User: The target is arsenate reductase from Pseudonocardia: MGSGCDDPYVDDVTIWHNPRCSKSRGALQLLTEAGVTPTVVRYLETPPTRVELEDVLRKLGTDDPRAIIRTGEKAYRERGLAEADRDTLLDALVEEPSLIERPIVQAGDRAVVGRPPEKVRELLD

The starting binder is this antibody Fv: VH: EVQLVQSGAEVKKPGASVKVSCKASGYDLTYAIFHWVRQAPGQGLEWIGGIIFSSGKTVYRRKFQGRVTMTADTSTSTVYMELSSLRSEDTAVYYCARYDILEGDWVWGQGTLVTVSS VL: DVQVTQSPSSLSASVGDRVTITCRSSQSLLKSSGYNALSWYLHKPGKAPQLLIYEASKRASGVPDRFSGSGSGTDFTLTISSLQPEDFATYYCMQPLVYRLTFGQGTKVEIK

Backbone model:
């Protein structure tokens, strides 16, 4: 079968992308090579809403916002987020999108954090 | 303004083939998809197919399957479209266009006139 | 396959007129992210197609304010609020979903 029969059609894919992050670039490259044309959201310029963050957690199969937090960030320590409850964590992500772990890739009702970038392939099966 | 540079006009006989090039020097093509679009005299824009630059994967409009081949040469940052078994109705201006998935933007080539006549 | 159909196929107008062109898709172009995957192009003979509107309503860089796009799902509109001499051209809607492209048949805007 030629490339047309094997074309990956993945429903409506979105990537929360940081061009300065090697993992984020790697994930976008893997999606591109697979023939997927995701919506690229530069979340540092267009921060996600609280609803969008909760939707990602649901798609990841977790209730814990720390699944999508960069806990090594200065803002994480300065805001005392290691001790914070769920609502405080989500508010911090809305206020400080640099705390969001990247890349986050969504397809339909599923999501992955692309670390390592190869995890995006889980969405393509 | 930066544009893709296409090869020059071609005159062909029916039954021949034509290969049009589209060079994208100076672009990062990691996230590039190239499309070929034509316009025959008196007609609208018609998509022929596309190629993912990094992988070489292609998708062709069903009408052109079996007659069109698209290829990419990463070493020269060039894509090609070859159309075979030419007919008079293949007379058209052929455009290449690059879509960058990261930037979400388009760049178009200047067009290549292909004339198919006896 | 997605089909897009434009109306009208041609129109005559004067400089300063408000012009409205519609595009209907056989399938919804609304992505789950909330954006509509529909673009509007301007094309003049001898020139490359020029992107005017992307994501149904966003003007491309350098496109004048008189061009606006609206609509969602299956029904979309391009509006030129005050037609200028350089606006006499053929306009196309285009959908780029699933790395395939579909163009509408075009709307030729001619001087009255």
């Amino acid at each position: 079968m030629g490339s047309g029969c094997d074309d990956p059609y993945v429903d409506d894919v979105t990537i929360w992308h940081n061009p300065r992050c090697s993992k984020s670039r790697g994930a976008l490259q893997l999606l591109t090579e697979a023939g997927v044309t995701p919506t690229v959201v530069r979340y540092l310029e267009t921060p996600p809403t609280r609803v969008e963050l909760e939707d990602v957690l649901r798609k990841l199969g977790t209730d814990d916002p720390r699944a999508i937090i960069r806990t090594g960030e200065k803002a994480y320590r300065e805001r005392g987020l290691a001790e914070a409850d769920r609502d405080t964590l989500l508010d911090a992500l809305v206020e400080e999108p640099s705390l969001i772990e990247r890349p986050i890739v969504q397809a339909g009702d599923r999501a992955v954090v692309g670390r390592p970038p190869e995890k995006v392939r889980e969405l393509l099966d | 303004e930066v544009q893709l540079v296409q090869s020059g006009a071609e005159v062909k006989k029916p039954g021949a083939s034509v290969k049009v090039s589209c060079k994208a020097s100076g672009y990062d093509l990691t996230y590039a998809i190239f499309h070929w679009v034509r316009q025959a005299p008196g007609q609208g824009l018609e998509w022929i197919g596309g190629i993912i630059f990094s992988s070489g994967k292609t998708v062709y409009r069903r009408k052109f399957q079996g007659r069109v081949t698209m290829t990419a040469d990463t070493s020269t940052s060039t894509v090609y479209m070859e159309l075979s078994s030419l007919r008079s109705e293949d007379t058209a201006v052929y455009y290449c266009a690059r879509y960058d998935i990261l930037e979400g933007d388009w760049v178009w080539g200047q067009g290549t006139l292909v004339t198919v006549s006896s | 396959d997605v089909q897009v159909t434009q109306s009208p196929s041609s129109l005559s107008a004067s400089v300063g007129d408000r012009v409205t062109i519609t595009c209907r898709s056989s399938q919804s172009l609304l992505k789950s992210s909330g954006y509509n995957a529909l673009s509007w192009y301007l094309h003049k003979p001898g020139k490359a197609p020029q992107l005017l509107i992307y994501e149904a309503s966003k003007r491309a860089s350098g496109v004048p304010d008189r061009f606006s796009g609206s609509g969602s799902g299956t029904d979309f509109t391009l509006t030129i609020s005050s037609l200028q001499p350089e606006d006499f051209a053929t306009y196309y809607c285009m959908q780029p979903l699933v790395y395939r492209l579909t163009f509408g048949q075009g709307t030729k805007v001619e001087i009255k």

Where do they meet?

Expert: The structures are modeled, so every binding effect here is a prediction, not a measurement. H: and L: mark the binder's heavy and light chains, each numbered sequentially, and target residues have no prefix.

The heavy chain covers the target helix carrying L28, Q29, T32 and E33, along with the loop from G35 to P38. H:E103 forms a salt bridge with R42. The light chain touches G35 and hydrogen-bonds to D12 and T39.

User: What does H:I101→V do?

Expert: Computed binding goes up, and this becomes the baseline. The CDR-H3 isoleucine rests against T32, T37 and P38, and valine keeps those contacts with one carbon fewer. Elsewhere, H:I52 gains contact with E33 and H:Y99 with T37, so the smaller branched side chain may let the surrounding loops settle closer.

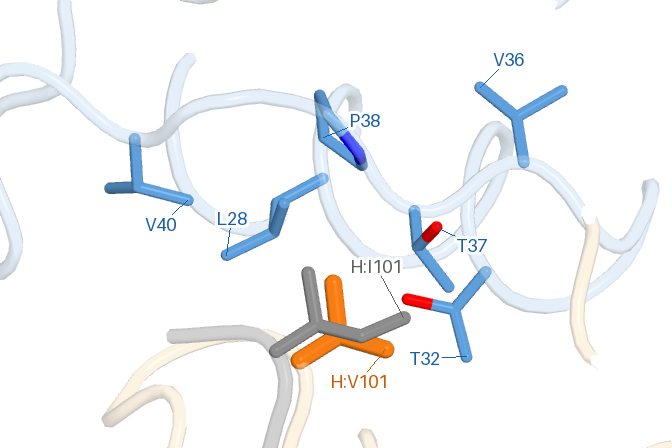
H:I101→V near T32, T37 and P38, with the old side chain gray, the new one orange and target residues blue. Each close-up shows one of several predicted models, with close polar atoms joined by dashes; a bond that most other predictions lack is treated as absent in the text.

User: And L:Y99→M?

Expert: It is predicted to be beneficial and is carried forward. Tyrosine at this CDR-L3 position touches G35, while methionine reaches both G35 and P8. A flexible, nonpolar chain plausibly suits the exposed glycine backbone and the proline ring.

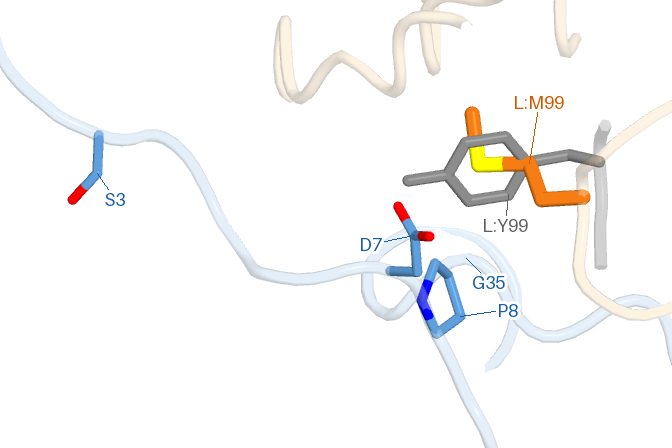
L:Y99→M beside target P8 and G35.

User: What about H:V101→Y + H:E103→Y?

Expert: The pair ranks far lower, so the baseline stays. Before the edits, H:V101 sits against T32, T37 and P38, and H:E103 pairs with R42. The variant has no reliable binding pose from which to read new contacts. Crowding at H:101 and loss of the charge pair are both plausible causes, and this step cannot separate them.

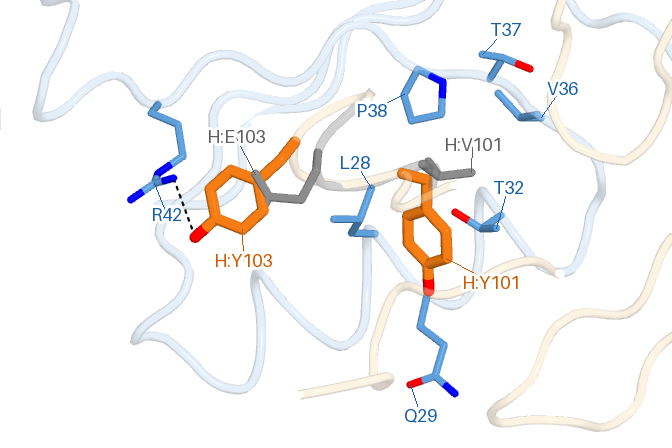
H:V101→Y + H:E103→Y with target T32, T37, P38 and R42.

User: How does H:I52→S fare?

Expert: It is expected to reduce affinity sharply and is dropped. This CDR-H2 isoleucine lies against T32 and E33 near the end of the helix. With serine, the antibody cannot be placed with any certainty. A small polar group probably offers too little surface to cover that patch.

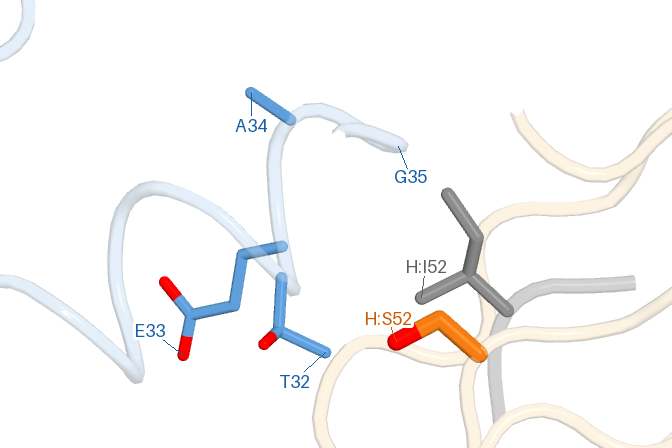
H:I52→S near target T32, E33, A34 and G35.

User: What happens with L:M99→F?

Expert: The edit is predicted to be neutral, and methionine stays. Phenylalanine touches P8 and G35 as methionine does. At T39, a hydrogen bond from L:K31 appears while contact from L:Y35 is lost. A ring seems acceptable at L:99, so tyrosine's disadvantage may lie in its hydroxyl.

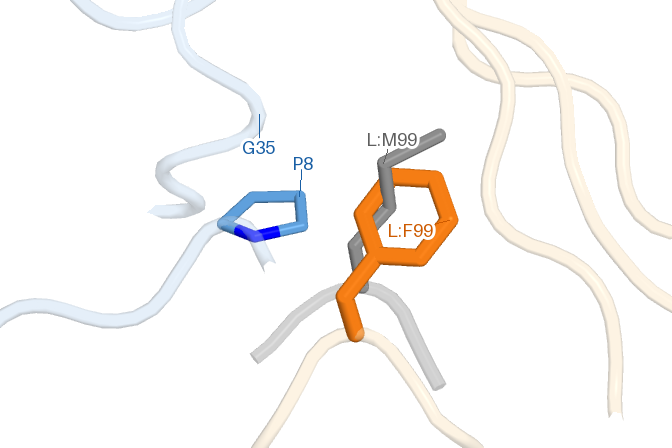
L:M99→F beside target P8 and G35.

User: And H:Y31→P + H:L102→D?

Expert: Computed binding goes down steeply, and neither edit is kept. In the baseline, H:Y31 of CDR-H1 covers L28 and Q29, and H:L102 of CDR-H3 meets H17 and L28. No dependable pose emerges for the variant. Proline removes the aromatic surface and constrains the backbone, while aspartate brings charge toward the nonpolar L28. Either could be responsible.

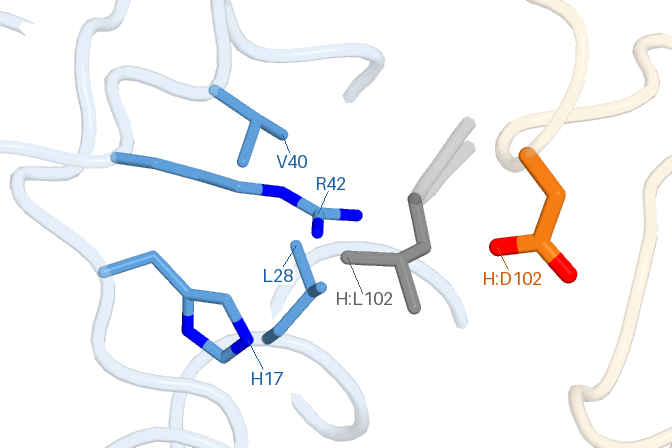
H:L102→D near target H17, L28, V40 and R42, with the variant overlaid on the earlier design's pose.

User: What comes of H:Y99→F + L:M99→L?

Expert: It ranks about level with the baseline, which stands. In CDR-H3, phenylalanine keeps tyrosine's contact with T37, suggesting that the hydroxyl is dispensable. Leucine at L:99 keeps G35 but loses P8. Unless the edits offset each other, reaching P8 is not essential and may not explain methionine's earlier gain.

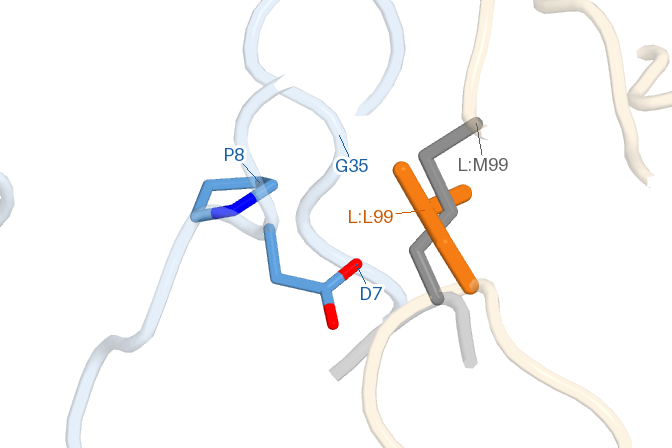
L:M99→L with target D7, P8 and G35.

User: What does H:I52→V do?

Expert: It is expected to enhance affinity and joins the baseline. Valine preserves the packing against T32 and E33. In addition, H:S55 now hydrogen-bonds to the E33 backbone, H:K57 meets A34, and L:V98 meets D11. Taken with the serine result, this suggests that the position needs a nonpolar side chain, and that a compact one lets its neighbors approach.

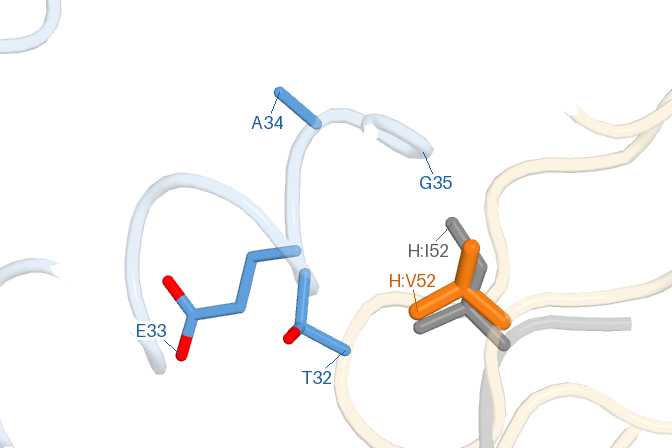
H:I52→V near target T32, E33 and A34.

User: How about H:A32→D?

Expert: It is predicted to be deleterious, so alanine stays. Both side chains at this CDR-H1 position only graze target T32, and the contacts do not explain the loss. One possibility is that the antibody's own loop accommodates a charge poorly.

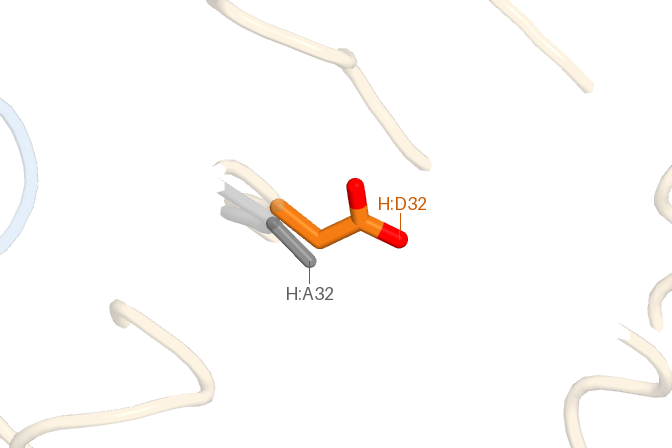
H:A32→D, with no target residue close enough to draw.

User: And H:S54→T?

Expert: Computed binding is essentially unchanged, and the edit is not adopted. Serine and threonine alike make only glancing contact with E33 from CDR-H2, so the added methyl group seems to have little to press against.

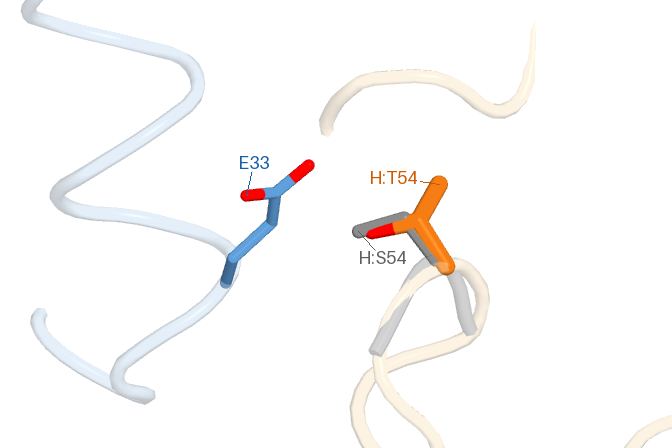
H:S54→T beside target E33.

User: What is the effect of H:Y31→H?

Expert: The variant ranks far lower, and tyrosine is retained. Histidine still lies against L28 and Q29 and even adds a hydrogen bond to T32, so the contacts alone do not account for the drop. Its smaller, more polar ring may cover the helix less well. A new hydrogen bond can also bring little gain, because both partners must first give up water.

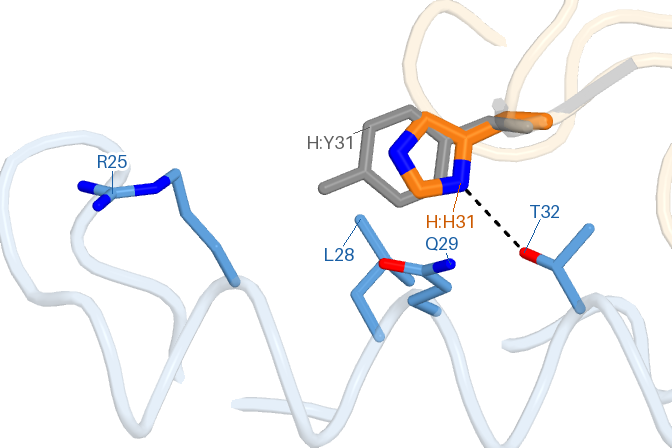
H:Y31→H with target R25, L28, Q29 and T32.

User: What about L:Y35→I + L:V98→G?

Expert: Computed binding goes up, and both edits enter the baseline. In CDR-L1, tyrosine rests on T39, which isoleucine hardly reaches. In CDR-L3, valine rests on D11, whereas glycine only brushes D11 and T37. Direct contact thins at both sites, so it does not explain the gain. Less bulk may ease the light chain's fit, but neither edit can be credited alone.

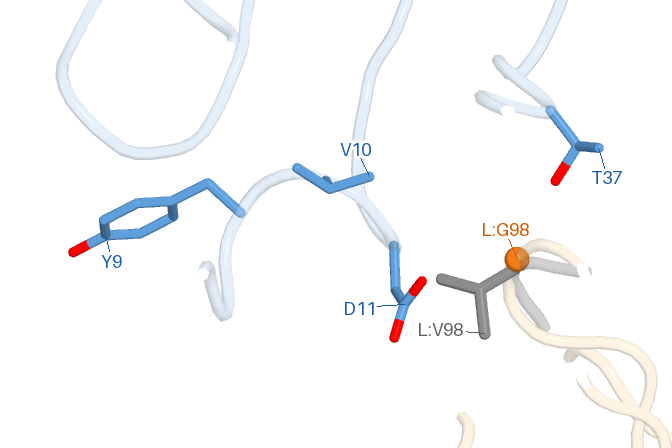
L:V98→G near target Y9, V10, D11 and T37.

User: How does H:Y99→F + H:V101→N compare?

Expert: Together they are predicted to be neutral, leaving the baseline as it is. Phenylalanine again holds the T37 contact. H:V101 lies against T37 and P38, while asparagine keeps T37, loses P38, and hydrogen-bonds to T32 and the V36 backbone. Those bonds may compensate for the lost packing, which suggests that a compact polar residue can also fit here.

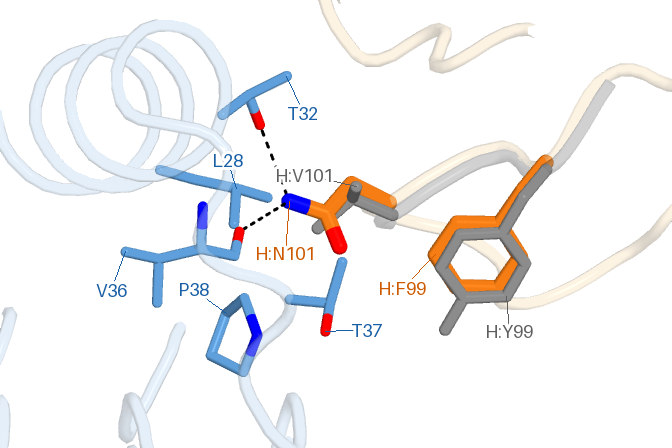
H:Y99→F + H:V101→N with target T32, V36, T37 and P38.

User: And H:I33→E?

Expert: It is expected to reduce affinity greatly and is not kept. The CDR-H1 isoleucine scarcely meets T37, and glutamate forms a hydrogen bond to it. That bond may not repay the cost of partly burying a charge, or isoleucine may be needed to support the antibody's own loops.

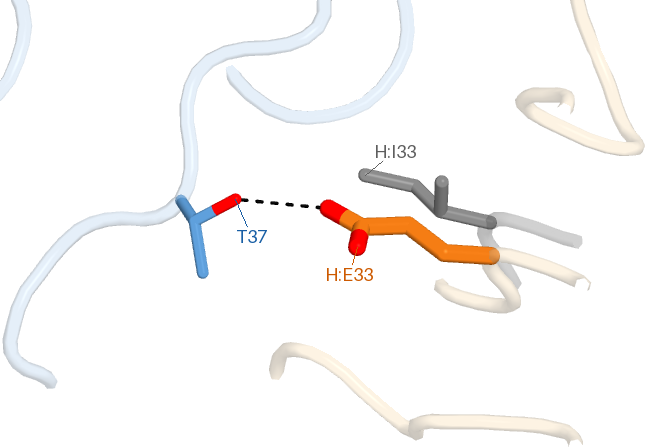
H:I33→E beside target T37.

User: Which design ranks highest overall, and what does this target want from a binder?

Expert: The best carries H:I52→V + H:I101→V + L:Y35→I + L:V98→G + L:Y99→M. It ranks far higher than the start, and its interface is modeled with confidence. Its sequence is: VH: EVQLVQSGAEVKKPGASVKVSCKASGYDLTYAIFHWVRQAPGQGLEWIGGIVFSSGKTVYRRKFQGRVTMTADTSTSTVYMELSSLRSEDTAVYYCARYDVLEGDWVWGQGTLVTVSS VL: DVQVTQSPSSLSASVGDRVTITCRSSQSLLKSSGINALSWYLHKPGKAPQLLIYEASKRASGVPDRFSGSGSGTDFTLTISSLQPEDFATYYCMQPLGMRLTFGQGTKVEIK

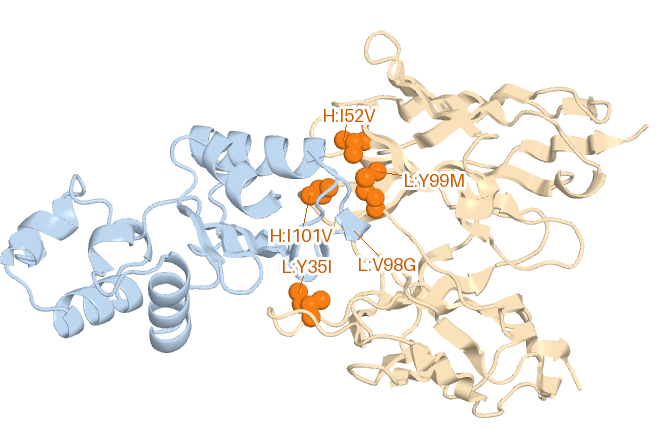
The whole final complex, with the target pale blue, the binder pale orange and side chains that differ from the start as orange spheres.

Along the helix, the predictions favor tyrosine at H:31 over L28 and Q29, with H:L102 also covering L28, and a compact nonpolar valine at H:52 against T32 and E33. Along the following loop, they favor a compact residue at H:101, where valine ranks above isoleucine and asparagine appears tolerated. Tyrosine or phenylalanine serves at H:99 against T37, and methionine or another nonpolar side chain serves at L:99 against G35. Smaller residues at L:35 and L:98 are favored as a pair.

Polar contacts surround this packing: H:E103 with R42, H:S55 with the E33 backbone, L:K31 with T39, and L:S32 with D12. The best design has them all, though no step isolates their worth.

The predictions argue against serine at H:52, histidine at H:31, and acidic residues at H:32 or H:33. They also disfavor tyrosines at both H:101 and H:103, and proline at H:31 combined with aspartate at H:102. On this surface, a well-sized side chain appears to do more for computed binding than an extra hydrogen bond.